# Nanobody design against a Flavobacteriales lipocalin-like domain-containing protein

Target sequence: MKKILMMSLGVFALMSCSNDDENENAVSIVGTWKESKIVIYNGTNNAVLDTELPDDCDKKNTYEFTSNGILNSKIFYTKSDGICEEDGFFSESYTYDPATKKITVAGTTTDVIQLTQNELQIVYDVNDENGDGVDDQVVMFMYR

Starting nanobody, numbered sequentially along the chain: EVQLVESGGGLVQAGGSLRLSCVASGITRGSIYLAWYRQPPGNERDWVATIGLLIIGYADSVKGRFTVSRDNAKNTLYLQMNSLEPEDTATYYCWDHDHKIWGQGTLVTVSS

Structure prediction before any mutation:
Amino acid sequence: MKKILMMSLGVFALMSCSNDDENENAVSIVGTWKESKIVIYNGTNNAVLDTELPDDCDKKNTYEFTSNGILNSKIFYTKSDGICEEDGFFSESYTYDPATKKITVAGTTTDVIQLTQNELQIVYDVNDENGDGVDDQVVMFMYR
Amino acid sequence: EVQLVESGGGLVQAGGSLRLSCVASGITRGSIYLAWYRQPPGNERDWVATIGLLIIGYADSVKGRFTVSRDNAKNTLYLQMNSLEPEDTATYYCWDHDHKIWGQGTLVTVSS
């Protein structure tokens, strides 16, 4: 009967909801980012093991992703006498693939956990931080 | 408490290669930035190379000849030095930016 075919048309309305996902994928990594924190996640259960905040010198660091594929980094360090001094200015090529959420800098590839208008989360390291024999994730949180 | 111990220094002929290691002890949370510096005899300590997730950088004098790397499972920073020149003669130090500590240094002597 004709009404059976009309029940299947309700599925088409659900397909229009995918537009919100496309808008999230359009967020650009281009811009200047600063560290907000580093979070260490347990590799077994994903619980937060620790959160490290940048010190006053680390807060001066900047990470600029340019539209032409260059990462410009200005990095500061605290000398033994407590004076904050610029360690260097570094320029490296980068690529970011939003479909896979993979970022490559100078030939090293890692995961982008989150990229929004104001937040970037990059897996910095995978290491057994708590000594339980399972590697934990070290994630750098950045803001703009 | 984190301590850094460099090794792999020694005497080498010009054109030769050495690999330096810097082993961290006193297990801590991972360091974001690790670096190599060198102090030539009678001179100030000069930057050589830095490694972090988002950066790998080299002084112009060592680009193409030196490679910095790390093995986080071993808590070890490396410096592969190729095509060594007499001007590379120095005491080499590792630096942990996040813990603000230096190693003790390892001497590299490049003879002509």

All structures and binding effects here are inferred by computation, not observed.

## p.Arg29Val/p.Ile55Tyr

The binder's Arg29, in CDR1, lies against target Ile40 and forms a salt bridge with Glu52; its Ile55, in CDR2, rests on target Ile75 and Phe90. Checked in silico, this candidate looks like a binding downgrade. It cannot be placed reliably. Valine cannot form the salt bridge, and tyrosine may be too bulky.

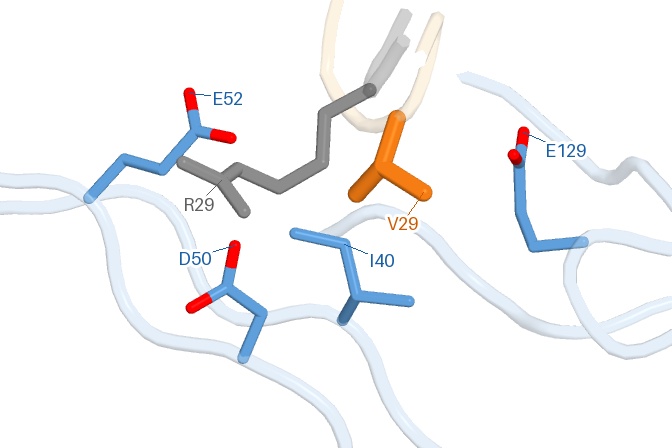
Position 29 in p.Arg29Val (old side chain gray, new orange) beside target Ile40, Asp50 and Glu52 (blue). Only one of the repeated predictions is pictured each time, with dashes for its possible hydrogen bonds; some don't hold up in repeat predictions, and the text doesn't count them.

## p.Thr50Asp/p.Leu53Glu

In CDR2, Thr50 touches target Phe90, and Leu53 meets target Thr110, Ile122 and Tyr124. The pair is predicted to be highly unfavorable for binding. No dependable pose emerges, probably because carboxylates suit neither these largely nonpolar patches nor an acidic target.

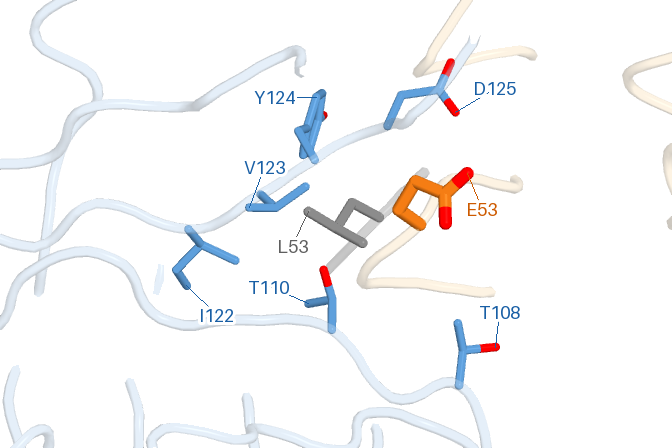
p.Leu53Glu near target Thr110, Ile122 and Tyr124.

## p.Leu54Ser/p.Ile55Leu

CDR2's Leu54 contacts target Leu71, and Ile55 contacts target Ile75 and Phe90. We'd expect this variant to bind much more weakly than the working design. Its placement is uncertain. Serine gives up hydrophobic surface, while leucine moves the branch point away from the backbone; either could spoil the fit.

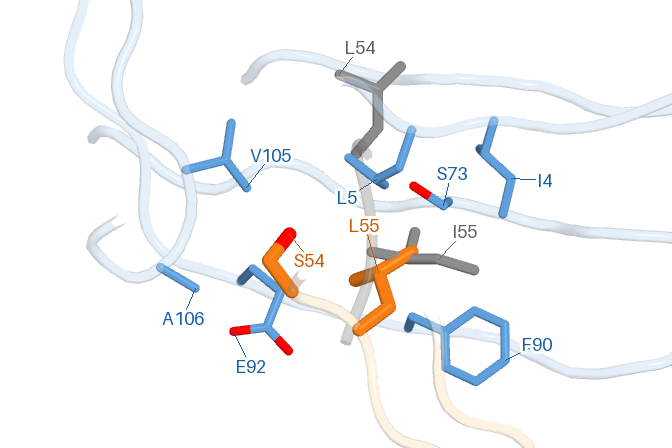
p.Leu54Ser/p.Ile55Leu with target Ser73, Phe90 and Val105.

## p.Ile56Met/p.Gly57Pro

These CDR2 residues are peripheral: Ile56 grazes target Glu92, and Gly57 target Phe90. In silico, the candidate looks like a major binding downgrade. It has no credible pose, which such faint contacts do not explain. Proline may distort the backbone.

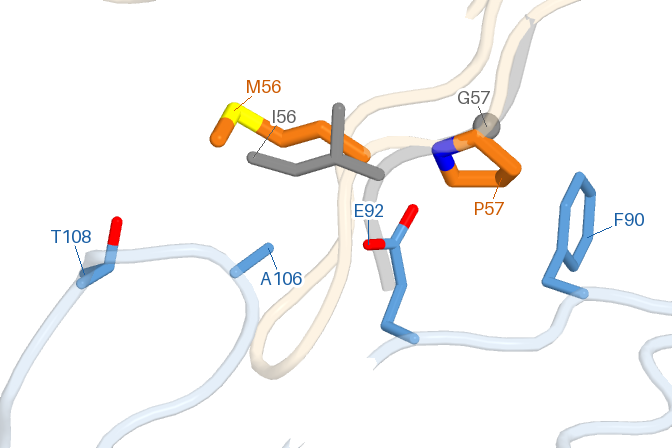
p.Ile56Met/p.Gly57Pro near target Phe90 and Glu92.

## p.Thr28Lys/p.Ile32Leu

In CDR1, Thr28 brushes target Glu129. Ile32 sits against target Ile38 and Tyr124, with a backbone hydrogen bond to the latter. The pair is predicted to be favorable for binding and becomes the working design.

Leu32 keeps both side-chain contacts and reaches target Met140, while Lys28 only skims target Ile40 and Glu129. Leu32's backbone bond is absent, as is one from binder Gly30 to target Glu129. Fuller hydrophobic packing or added positive charge may outweigh those losses.

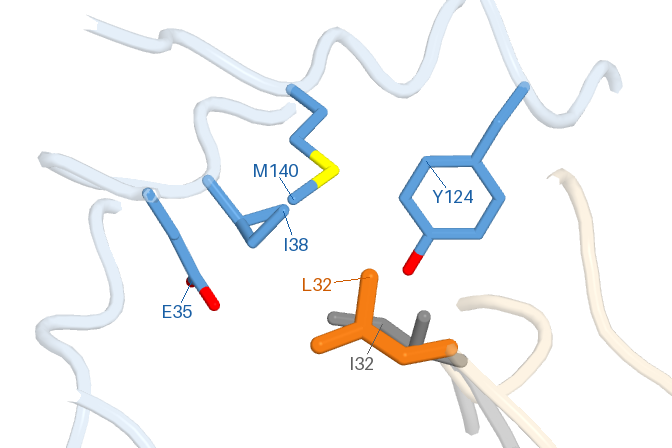
p.Ile32Leu among target Ile38, Tyr124 and Met140.

## p.Leu54Ala/p.Gly57Ser

Leu54 now touches target Tyr63 and Leu71, and Gly57 is still near target Phe90. For this variant, we'd expect far weaker binding than the working design's. No reliable pose is found. Alanine probably leaves leucine's space unfilled, and position 57 may not accept a side chain.

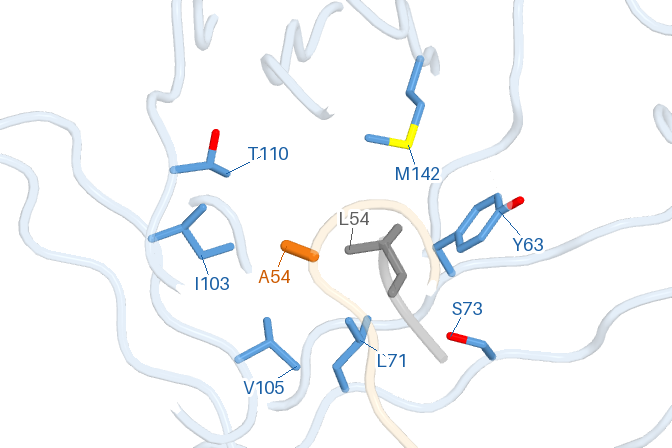
p.Leu54Ala with target Tyr63, Leu71 and Val105.

## p.Lys28Glu/p.Gly57Ile

Lys28 makes glancing contact with target Ile40 and Glu129, as Gly57 does with target Phe90. Checked computationally, this looks like a steep binding downgrade. The complex is poorly defined. Glutamate may be repelled by nearby target acids, and another glycine replacement suggests that position 57 needs flexibility or space.

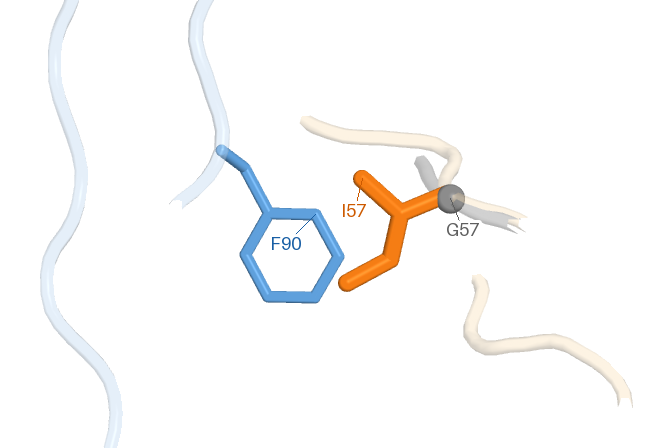
p.Gly57Ile beside target Phe90.

## p.Tyr33Arg/p.Leu54Arg

CDR1's Tyr33 leans on target Ile75, and Leu54 on target Tyr63 and Leu71. The pair is predicted to be strongly unfavorable for binding. The model cannot settle on a pose. Even on an acidic target, arginine seems ill suited to hydrophobic patches.

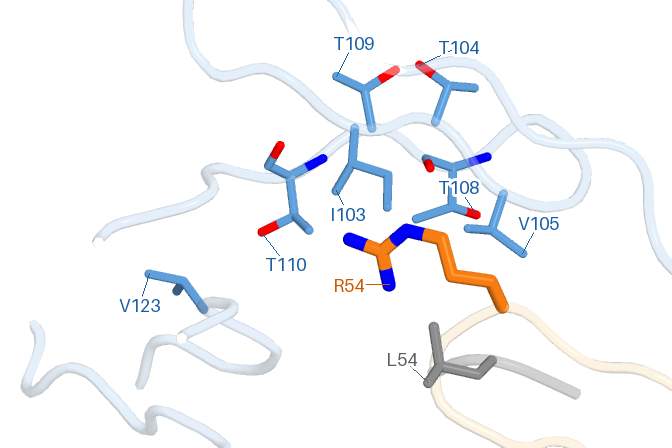
p.Leu54Arg near target Ile103, Val105 and Thr110.

## p.Lys28Tyr/p.Ile55Trp

Lys28 lies loosely by target Ile40 and Glu129, while Ile55 rests on target Phe90. We'd expect binding well below the working design's. Placement is unreliable. Tryptophan may crowd position 55, as tyrosine may have, and position 28 also loses its charge.

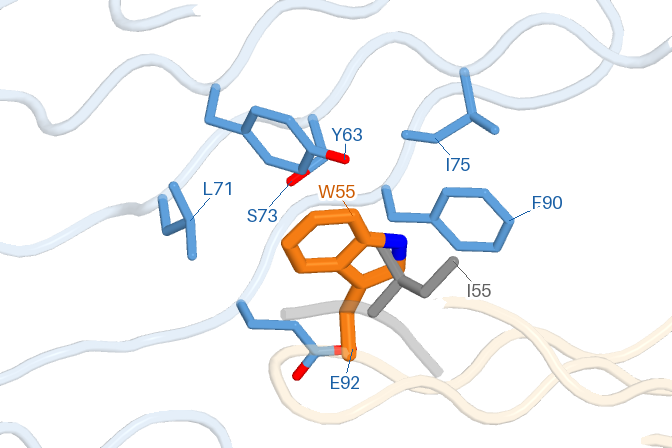
p.Ile55Trp with target Ser73, Ile75 and Phe90.

## p.Arg29Trp/p.Leu54Trp

Arg29 now runs along target Ile38, Ile40, Tyr124 and Val138, hydrogen-bonding to Tyr124 and pairing with Glu52. Leu54 meets target Tyr63 and Leu71. In silico, the candidate looks like a large binding downgrade. No trustworthy pose results. The salt bridge is impossible, and either ring system may be too large.

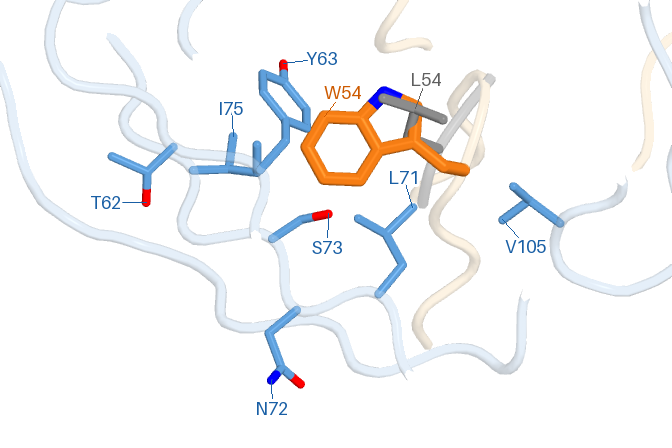
p.Leu54Trp among target Tyr63, Leu71 and Ile75.

## p.Arg29Leu/p.Leu53Lys

Arg29 holds its salt bridge to target Glu52 and the surrounding contacts; Leu53 touches target Tyr124. The pair is predicted to be unfavorable for binding.

The pose shifts, leaving Leu29 without a stable partner. Lys53 still touches target Tyr124, but binder Gly30 loses its backbone bond to that residue. Hydrophobicity alone apparently cannot replace arginine's reach and charge, though lysine may share the blame.

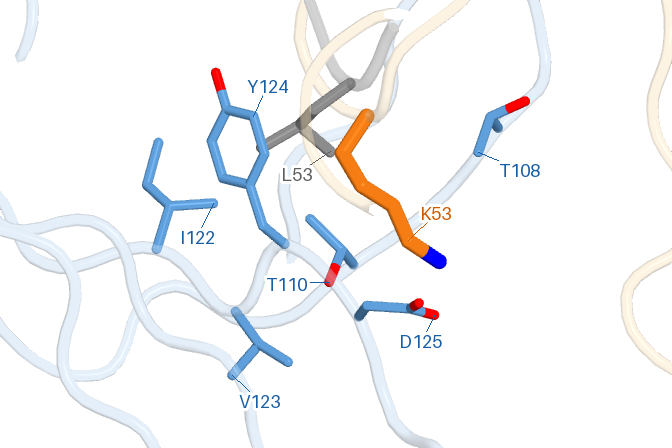
p.Leu53Lys near target Ile122, Tyr124 and Asp125.

## p.Arg29Asn/p.Leu32Asn

Arg29 spans target Ile38, Ile40, Glu52, Tyr124 and Val138, while Leu32 nestles against target Ile38, Tyr124 and Met140. For this variant, we'd expect weaker binding than the working design's.

Asn29 touches target Ile40 and hydrogen-bonds to Asp50 and Glu52. Asn32 keeps only target Tyr124, adding a backbone bond, and binder Leu54 gains target Ile122. These additions probably cannot repay the lost salt bridge and hydrophobic burial.

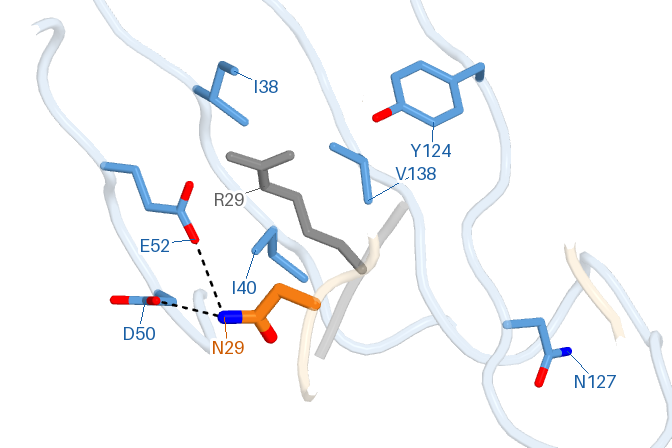
p.Arg29Asn with target Ile40, Asp50 and Glu52.

## p.Leu54Val/p.Ile55Met

Leu54 contacts target Tyr63 and Leu71, and Ile55 contacts target Phe90. Checked in silico, the candidate looks like a severe binding downgrade. It cannot be positioned with confidence. Both replacements are hydrophobic, so shape likely matters: valine is shorter than leucine, and methionine lacks isoleucine's branch.

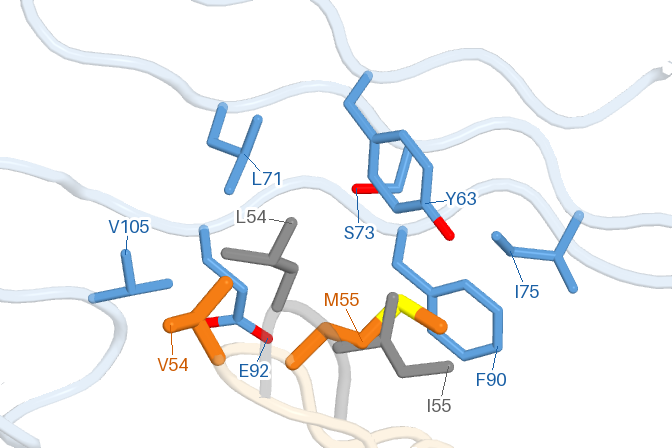
p.Leu54Val/p.Ile55Met with target Tyr63, Leu71 and Phe90.

## p.Gly30Pro/p.Tyr33Ile

In CDR1, Gly30's backbone hydrogen-bonds to target Tyr124 and Asp125, and Tyr33 lies on target Ile75. The pair is predicted to favor binding and is carried forward.

Pro30 keeps the bond to target Tyr124 and presses against Asp125 instead of bonding to it. Ile33 retains target Ile75, and binder Leu54 picks up target Ile122. Proline may stiffen the loop in a useful shape, while a compact hydrophobe seems sufficient at 33; their contributions cannot be separated.

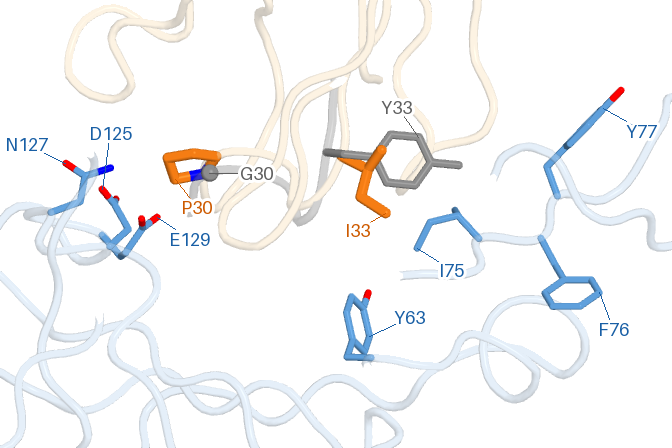
p.Gly30Pro/p.Tyr33Ile with target Ile75 and Asp125.

## p.Ile55Val/p.Ile56Leu

Ile55 sits on target Ile75 and Phe90, and Ile56 on target Glu92. We'd expect this variant to bind more strongly than the working design, which it replaces.

Val55 preserves both contacts, Leu56 additionally reaches target Ala106, and binder Leu54 gains a backbone bond to target Ser73. Unlike the other replacements at 55, valine shares isoleucine's β-branch. Its smaller size may let CDR2 settle closer, though leucine could also contribute.

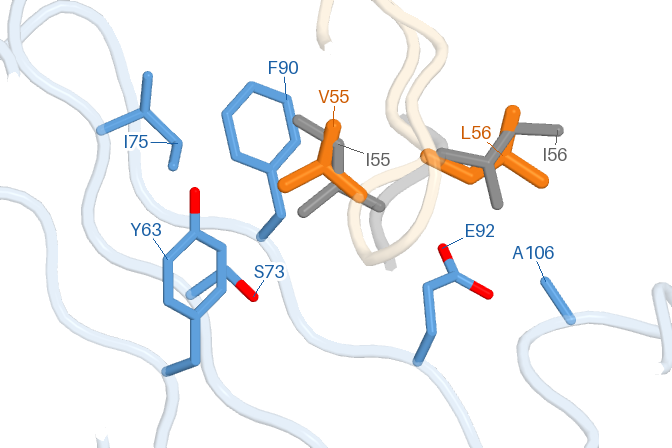
p.Ile55Val/p.Ile56Leu near target Ile75, Phe90, Glu92 and Ala106.

## p.Ser31Ala/p.Lys100Thr

CDR1's Ser31 bonds through its backbone to target Tyr124, and CDR3's Lys100 forms salt bridges with target Asp55 and Asp58. In silico, the candidate looks like a wash and is not kept. Ala31 retains the bond, which needs no hydroxyl. Thr100 merely brushes target Thr78, suggesting that the lost salt bridges add little, perhaps because they are exposed to solvent.

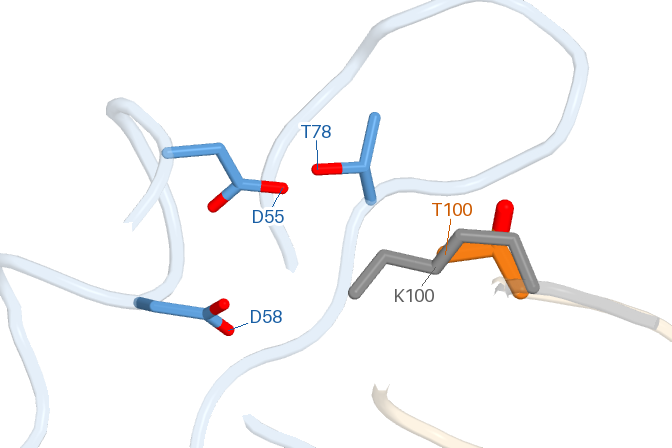
p.Lys100Thr with target Asp55, Asp58 and Thr78.

## p.His97Arg/p.Lys100Thr

In CDR3, His97 leans on target Tyr77 and hydrogen-bonds to Asp58 and the Phe76 backbone, while Lys100 pairs with target Asp55 and Asp58. The pair is predicted to be neutral for binding, so the working design stands.

Arg97 and Thr100 only graze target Asp87 and Thr78, respectively. Binder Pro30 gains contact with target Tyr124, while binder Leu32 loses target Met140. Shedding the CDR3 bonds at no evident cost suggests this loop is secondary.

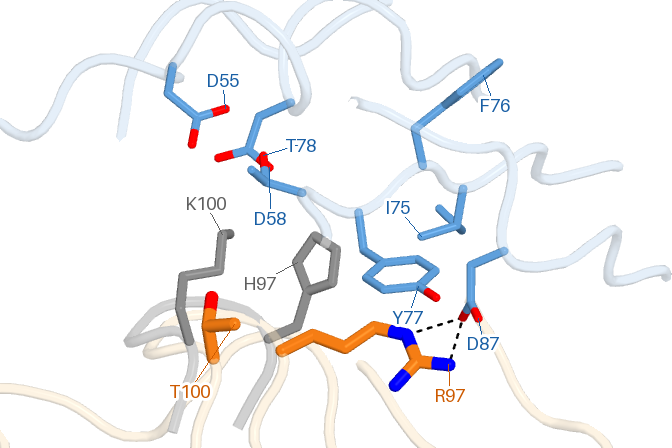
p.His97Arg/p.Lys100Thr near target Asp58, Thr78 and Asp87.

## p.Ser31Ala/p.His97Arg

Ser31's backbone engages target Tyr124, and His97 engages target Asp58, Phe76 and Tyr77. We'd expect binding on par with the working design's, and the candidate is not adopted.

Ala31 keeps its bond. Arg97 forms a salt bridge with target Asp58, touches Ile75 and retains the Phe76 bond. Binder Trp95 gains target Tyr77, but binder Lys100 loses target Asp58, so the contacts seem largely redistributed.

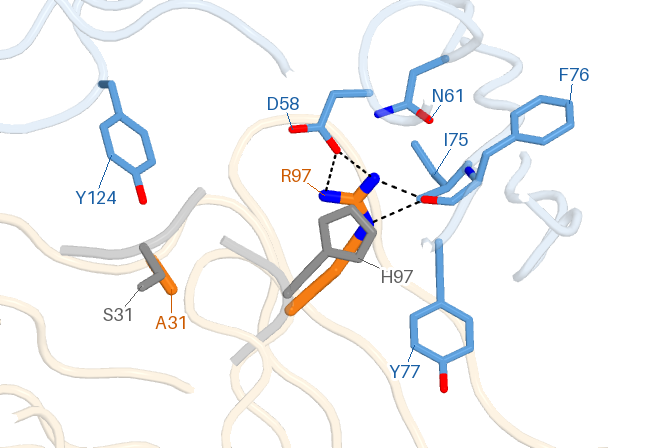
p.Ser31Ala/p.His97Arg with target Asp58, Phe76 and Tyr124.

## The resulting design

The best design carries p.Thr28Lys/p.Gly30Pro/p.Ile32Leu/p.Tyr33Ile/p.Ile55Val/p.Ile56Leu. It is predicted to bind far better than the starting nanobody, with moderate confidence in the interface.

Final sequence: EVQLVESGGGLVQAGGSLRLSCVASGIKRPSLILAWYRQPPGNERDWVATIGLLVLGYADSVKGRFTVSRDNAKNTLYLQMNSLEPEDTATYYCWDHDHKIWGQGTLVTVSS

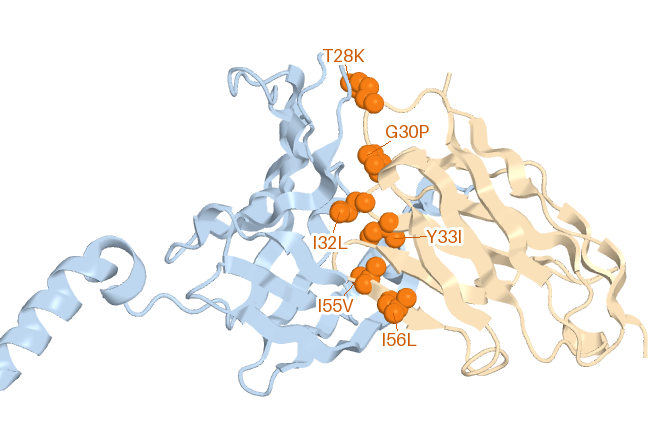
The final complex, with the target pale blue, the binder pale orange and side chains that differ from the start as orange spheres.

## What this target wants

The predictions favor an interface carried by CDR1 and CDR2, although paired mutations make each positional preference an inference.

In CDR1, they favor Arg29, whose long chain covers target Ile38, Ile40 and Val138 while pairing with Glu52. Lys28 adds a salt bridge to target Asp50 in the final model. Binder residues 30–32 make backbone bonds to target Tyr124, with proline favored at 30, leucine at 32 and a compact hydrophobe at 33.

In CDR2, they favor precisely shaped aliphatic residues: Leu53 against target Ile122, Tyr124 and Met140; Leu54 against target Tyr63, Leu71, Met140 and Met142; β-branched Val55 on target Ile75 and Phe90; and Leu56 reaching target Ala106. The side chains at binder positions 31, 97 and 100 appear more forgiving.

The predictions disfavor replacing Arg29, Leu54 or Gly57, placing charges on the hydrophobic patches, and forcing aromatic rings into positions 54 or 55.